# Substitutions in a minibinder against ribosomal protein uL6

The target was large ribosomal subunit protein uL6.

Target sequence: MSRIGNAPIEIPKGLKVKTEGQTIAVEGPKGKLSFDVPEPITFGIENEVITFKRPNDERNVRALHGMARAMTNNMVVGCSVGFKKTLEIIGVGYRAIVKGKNVDLTLGFSHPISYPLPEGVTAEVDKEGKLHLSSADKALLGSVAADIRRYRPPEPYKGKGVRYAGEHIIRKEGKARGKK

Starting binder sequence: GEIDMEEILRELREYLEEAKESGDSPEEYMFSYFLYVYQDYKDDLGMSALELMEEFMEVLEEFEKQ

Folding the sequences together gives this model.
Amino acid sequence: MSRIGNAPIEIPKGLKVKTEGQTIAVEGPKGKLSFDVPEPITFGIENEVITFKRPNDERNVRALHGMARAMTNNMVVGCSVGFKKTLEIIGVGYRAIVKGKNVDLTLGFSHPISYPLPEGVTAEVDKEGKLHLSSADKALLGSVAADIRRYRPPEPYKGKGVRYAGEHIIRKEGKARGKK
Amino acid sequence: GEIDMEEILRELREYLEEAKESGDSPEEYMFSYFLYVYQDYKDDLGMSALELMEEFMEVLEEFEKQ
């Protein structure tokens, strides 16, 4: 049996978990999320613990089992504590400003960029100019972070651009084609 | 109007590259994209969740061997 899929999920206080058929819905201080568990994976809630069961040990069944547990755990963590991602904006004159539900970016283009934040994602810029994104929805948060980074990914020589916090970008592409 | 599985798998590969760039788990990114595809297209796929996961696992395994 896979230990990941079998690991129980403890429901923290202040979190509401409801199930109907194959749907698990989670509501907490940071938001509401739901997830439809694909058959043949089943689940139960007992003593404020969520567990998942699979009918056999076939590779694809074990993968679905692991997915159900991982995605449900992300909902529990996201709705209770939330997720954060930080983007570093590197370059002279490059910056982000949060205006309402938009992130306005100055990234060296001939025009400013205004990125509309989807529902459930919030942003703030700290004193160092770093962009902090928050959401209960881990996948949505990652998608938003990737979208913003994609406007100006770090260039390979000086690292100018938008990068994930702690990202190491120095990659020589082997473009030194001089005769020597 | 038919589901283009080759396009879905190509998008999955791009999503896995994003996971590496962000320092996140490619497997978890595959799970998220699996749900996106399955929930939106399950009535049109002509595939069970097990069949779709088999396709996705093949891509993940190929990706992790690079």

All structures and outcomes described here came from computed predictions, and none was measured.

Trial 1. Glu28Lys+Glu54Lys reversed two charges in the starting binder, the first parent sequence. Glu28 in helix 2 had formed a salt bridge with target Lys138, and Glu54 in helix 3 another with target Arg59. Predicted affinity decreased sharply, and the pair was dropped. The variant could not be placed reliably on the target, probably because one or both lysines faced a like charge.

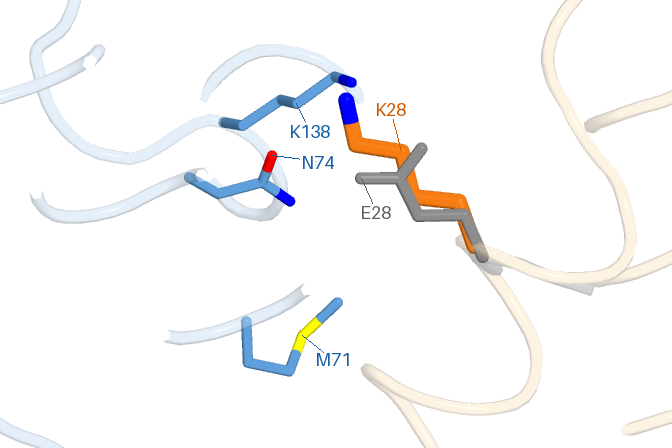
Glu28Lys is overlaid on the parent pose, with the old side chain gray, the new one orange, and target Met71, Asn74 and Lys138 blue. In every panel, a dashed line is a polar contact in that particular model; the text counts only contacts that most of the models share.

Trial 2. Ser22Met+Phe31Met replaced a helix 1 serine that lay against target Tyr164 and a helix 2 phenylalanine that covered target Gly66, Met67, Ala70 and Met71. The modelled interface deteriorated severely, leaving the parent sequence in place. No dependable binding mode emerged. A flexible methionine may have been a poor substitute for a flat ring on this target helix, although the two substitutions were not separated.

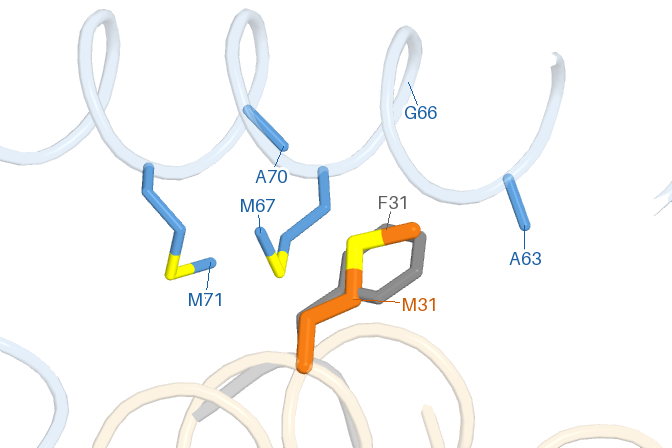
Phe31Met is overlaid on the parent pose beside target Gly66, Met67, Ala70 and Met71.

Trial 3. Leu50Ile+Glu61Pro altered helix 3. Leu50 had touched target Pro40, Asn60, Val61 and Leu64, with a backbone hydrogen bond to Asn60, while Glu61 had paired with target Arg59. Predicted affinity was essentially unchanged, and neither substitution was kept. Ile50 retained only target Pro40 and Val61, and the salt bridges from binder positions 54 and 61 to Arg59 disappeared, suggesting that the lost contacts were dispensable.

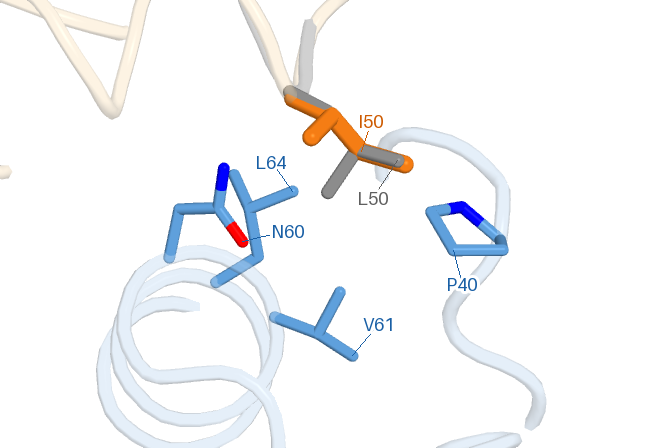
Leu50Ile is shown with target Pro40, Asn60, Val61 and Leu64.

Trial 4. Ala49Met+Glu54His changed a helix 3 alanine resting on target Leu64 and a glutamate paired with target Arg59. The combination was expected to reduce affinity and was set aside. Met49 met target Pro38 instead, His54 made only glancing contact, and binder Glu58 picked up a bridge to Arg59. Binder Leu50 lost target Pro40 and its hydrogen bond, so the larger methionine may have disturbed its neighbour's fit.

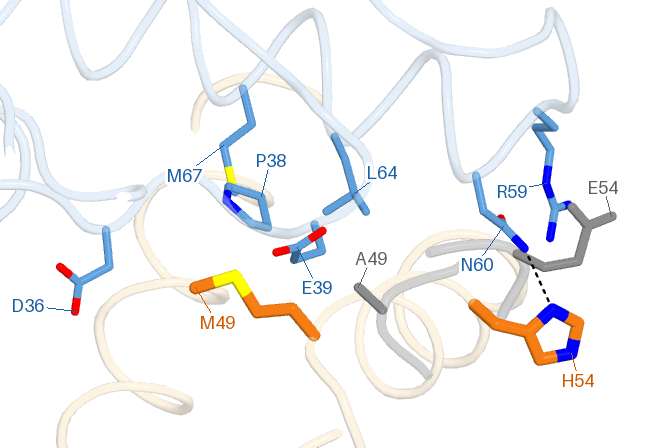
Ala49Met+Glu54His is shown near target Pro38, Arg59, Asn60 and Leu64.

Trial 5. Glu18Asp+Asp24Glu shortened a helix 1 acid paired with target Arg150 and lengthened a loop acid paired with target Lys85. Predicted affinity increased, and this variant became the parent sequence. Both salt bridges survived, Asp18 also touched target Ala146, and binder Gln39 gained a hydrogen bond to the backbone of target Asp36, while binder Leu50 lost its bond to target Asn60. One or both new lengths may have positioned the same charges more comfortably.

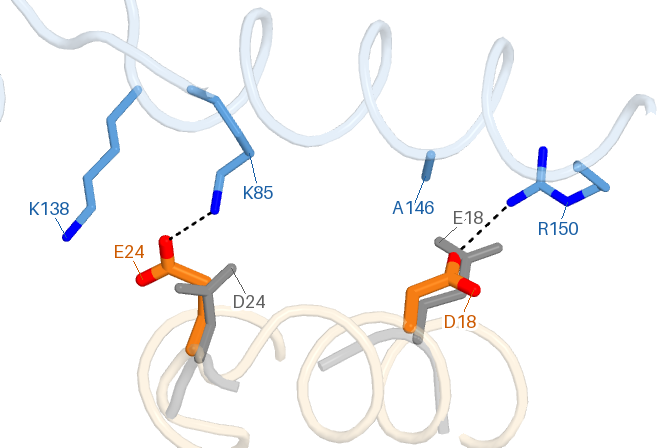
Glu18Asp+Asp24Glu is shown with target Lys85, Ala146 and Arg150.

Trial 6. Phe31Glu+Gln39Met replaced, in helix 2, the ring covering the patch around target Met67 and the glutamine bonded to target Asp36. A large decrease in predicted affinity followed, and the parent sequence stood. Glu31 kept only Met67, Met39 traded the hydrogen bond for contact with target Phe35, and other contacts fell away in all three binder helices. Placing a carboxylate on a nonpolar surface was a likely cost, though Met39 could have contributed.

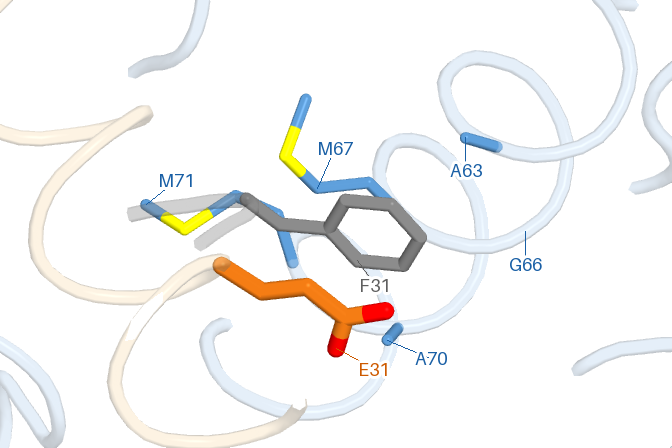
Phe31Glu is shown against target Gly66, Met67, Ala70 and Met71.

Trial 7. Phe31Arg, made alone, put a positive charge in place of the same ring on the target's Gly66 to Met71 stretch. It was expected to reduce affinity greatly and was discarded. The prediction gave no trustworthy pose. Arginine's strongly hydrated tip was probably ill suited to a surface made of glycine, alanine and methionine.

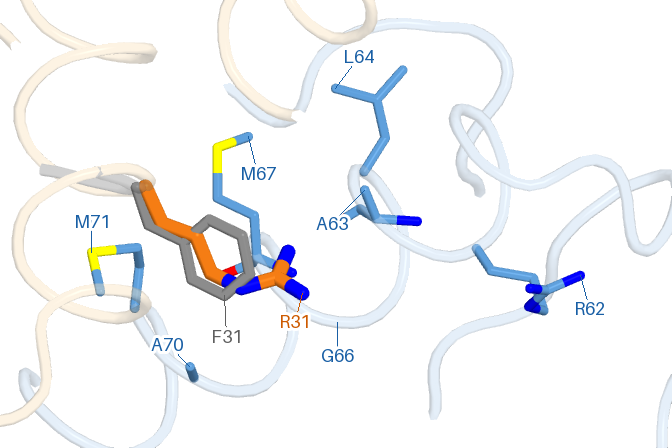
Phe31Arg is overlaid on the parent pose near target Arg62, Gly66, Met67, Ala70 and Met71.

Trial 8. Ser22Gly+Leu35Asn removed the side chain touching target Tyr164 and exchanged a helix 2 leucine nestled against target Phe35, Met67 and Met71. Predicted affinity held roughly steady, so the parent sequence was retained. Gly22 only grazed Tyr164, Asn35 kept just Phe35, and binder Phe31 lost Met71. New contacts with target Asp36, including a salt bridge from binder Lys42, may have offset the reduced packing.

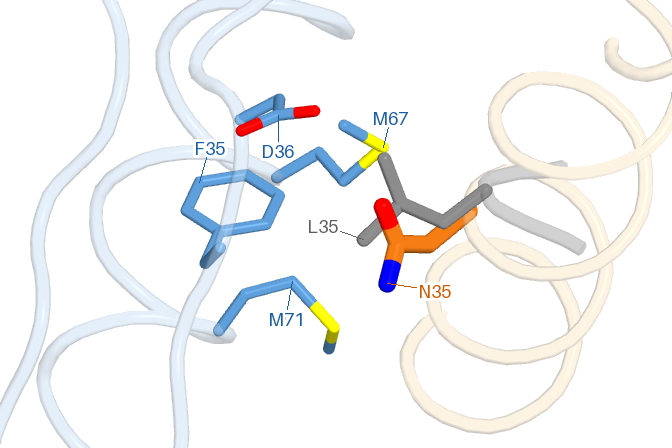
Leu35Asn is shown with target Phe35, Asp36, Met67 and Met71.

Trial 9. Glu28Ile replaced the helix 2 acid that bridged to target Lys138 and, in this parent sequence, hydrogen-bonded to target Asn74. The modelled interface deteriorated, and Glu28 stayed. Ile28 merely brushed target Ala70, Met71 and Asn74. Although binder Leu50 regained its backbone hydrogen bond, the isoleucine apparently gave up useful polar interactions for almost no packing.

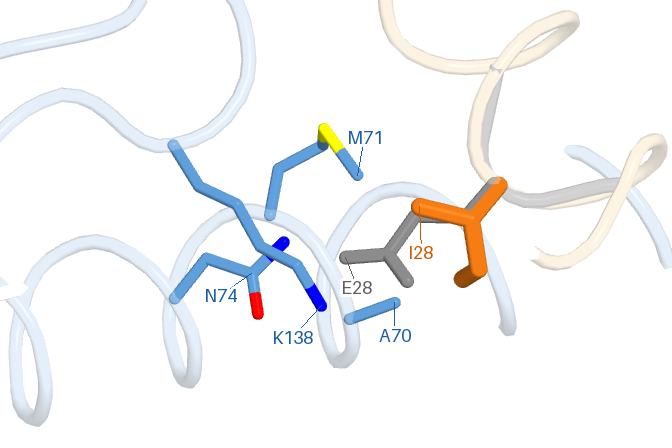
Glu28Ile is shown beside target Ala70, Met71, Asn74 and Lys138.

Trial 10. Leu50Lys+Glu54Arg introduced positive charges into helix 3. Leu50 had lain against target Pro40, Asn60, Val61 and Leu64, while Glu54 now scarcely reached target Arg59 and Asn60. Predicted affinity decreased steeply, and both substitutions were dropped. Lys50 bridged to target Glu58 but otherwise kept only Val61, Arg54 touched Asn60, and binder Gln39 lost its hydrogen bond. Added positive charge near Arg59 may have outweighed the new salt bridge.

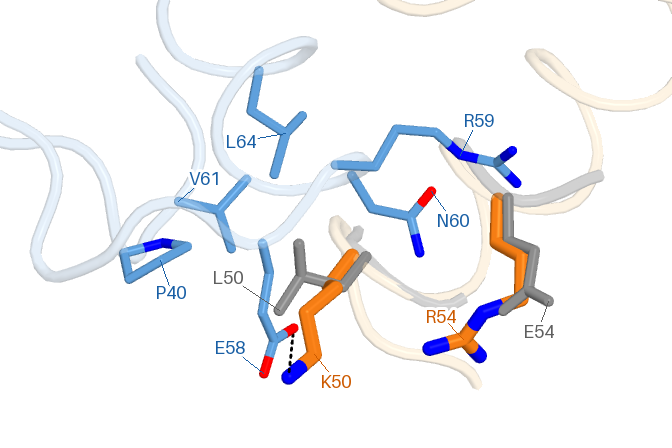
Leu50Lys+Glu54Arg is shown with target Glu58, Arg59, Asn60 and Val61.

Trial 11. Leu50Ala trimmed that same leucine, which touched target Pro40, Asn60, Val61 and Leu64, to a methyl side chain. The modelled interface improved, giving a new parent sequence. Ala50 shed the packing but restored the backbone hydrogen bond to Asn60, which binder Met57 now also touched; binder Gln39 lost its bond to target Asp36. The smaller residue may have let helix 3 settle more favorably.

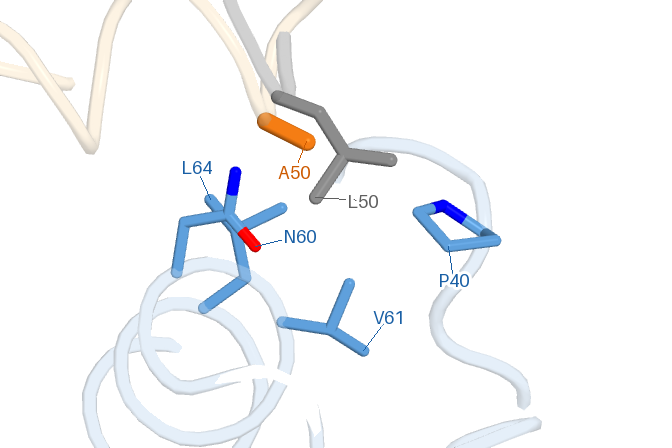
Leu50Ala is shown among target Pro40, Asn60, Val61 and Leu64.

Trial 12. Phe31Trp enlarged the helix 2 ring lying over target Gly66, Met67, Ala70 and Met71. Predicted affinity decreased, and phenylalanine was retained. Trp31 touched the same residues, so the contacts did not explain the result. The bulkier indole possibly fitted the patch less well.

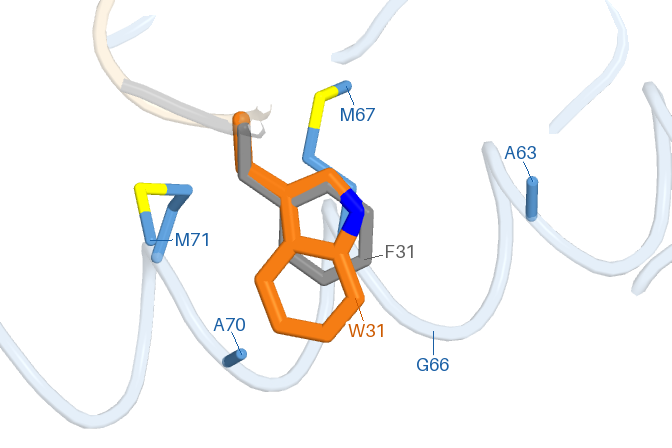
Phe31Trp is shown against target Gly66, Met67, Ala70 and Met71.

Trial 13. Glu21His+Ser22Gln changed adjacent helix 1 residues, the first salt-bridged to target Arg149 and the second touching target Tyr164. There was no appreciable change in predicted affinity, and the pair was not adopted. His21 lay against both target residues without the salt bridge, while Gln22 hydrogen-bonded to target Lys85, Tyr164 and the Gly142 backbone. Gains and losses may have cancelled.

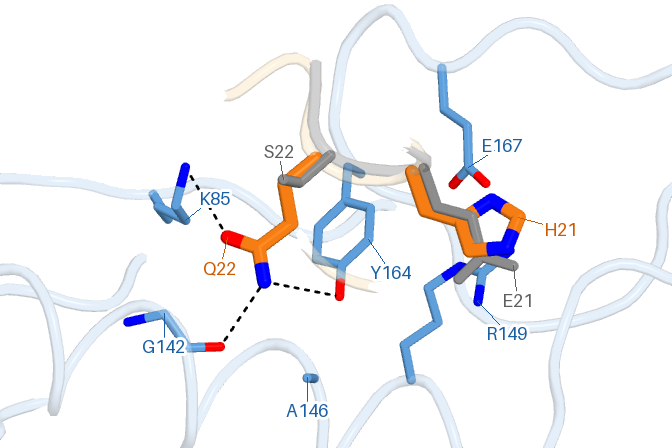
Glu21His+Ser22Gln is shown with target Lys85, Gly142, Arg149 and Tyr164.

Trial 14. Phe31Ile+Met57Tyr exchanged the ring on the target's Met67 patch and a helix 3 methionine touching target Arg59, Asn60 and Ala63. The modelled interface deteriorated greatly, and the parent sequence stood. The binder shifted, leaving Ile31 on Ala63 and Met67, and Tyr57 on Arg59 and Ala63. Helix 2 gained contacts with target Asp36, but helix 1 lost target Arg149 and Tyr164. Either change in shape could have displaced it.

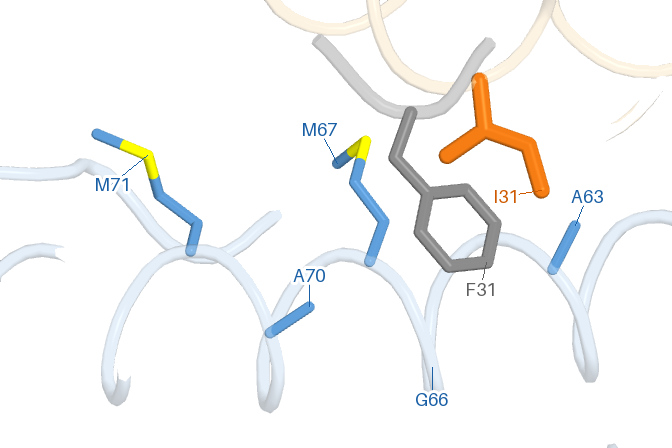
Phe31Ile is shown near target Ala63, Gly66, Met67, Ala70 and Met71.

Trial 15. Ser32Met+Tyr38Trp enlarged two helix 2 residues. Ser32 had hardly reached target Met71 and Ala139, and Tyr38 had rested on target Pro38. The pair was expected to enhance affinity and entered the parent sequence. Met32 fitted against target Met71, Lys138 and Ala139, while Trp38 stayed on Pro38. Filling spare space with methionine was a plausible cause, but neither substitution was tested alone.

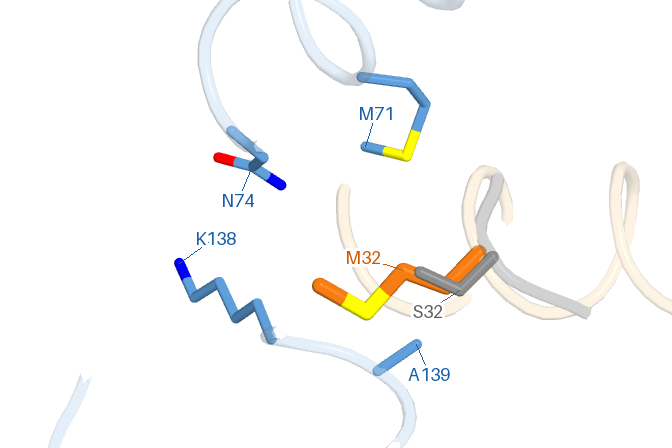
Ser32Met is shown with target Met71, Asn74, Lys138 and Ala139.

Trial 16. Ile8Val shortened a helix 1 residue that had no consistent contact with the target. Predicted affinity stayed about level, and Ile8 was kept. Valine made no lasting contact either, as might be expected of a conservative change away from the interface.

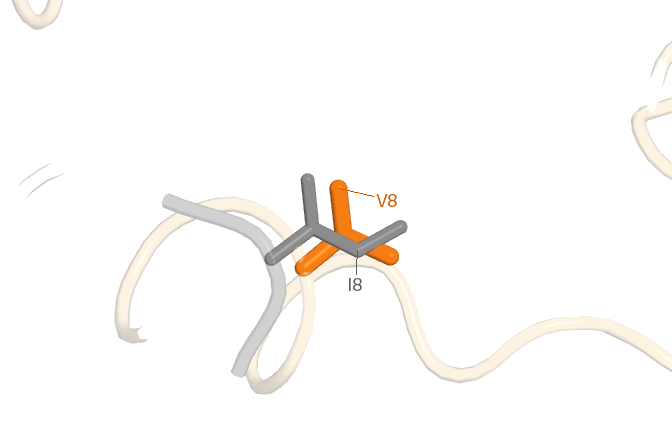
Ile8Val is shown with no target residue near enough to draw.

The best design combined Glu18Asp+Asp24Glu+Ser32Met+Tyr38Trp+Leu50Ala, from trials 5, 11 and 15. Its interface was modelled with confidence and was greatly improved over the start.

Final binder sequence: GEIDMEEILRELREYLEDAKESGESPEEYMFMYFLYVWQDYKDDLGMSAAELMEEFMEVLEEFEKQ

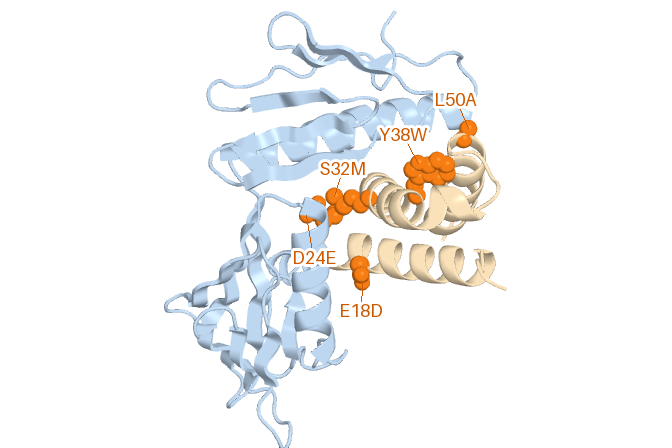
The final complex is shown with the target pale blue, the binder pale orange, and side chains that differ from the start as orange spheres.

Above all, the predictions favored phenylalanine at binder position 31, on the nonpolar patch around target Gly66, Met67 and Met71. Every variant lacking it fared worse, though only arginine and tryptophan were tested alone. Met32 and Trp38 were favored together. Binder Phe34, Leu35, Met53 and Met57 extended the packing, but Phe34 and Met53 were never varied, and Leu35Asn was tolerated within a pair. In helix 3, alanine was preferred to leucine at position 50, and the only variant enlarging Ala49 lost ground.

Around this core, the predictions favored binder acids facing the target's basic residues: Glu28 at Lys138 most clearly, and Asp18 and Glu24, as a pair, at Arg150 and Lys85. The salt bridges from binder Glu21, Glu54 and Glu61 appeared more expendable. The modelled results argued against charge or extra bulk at position 31, removing the acid at 28, and combinations that put positive charge near target Arg59.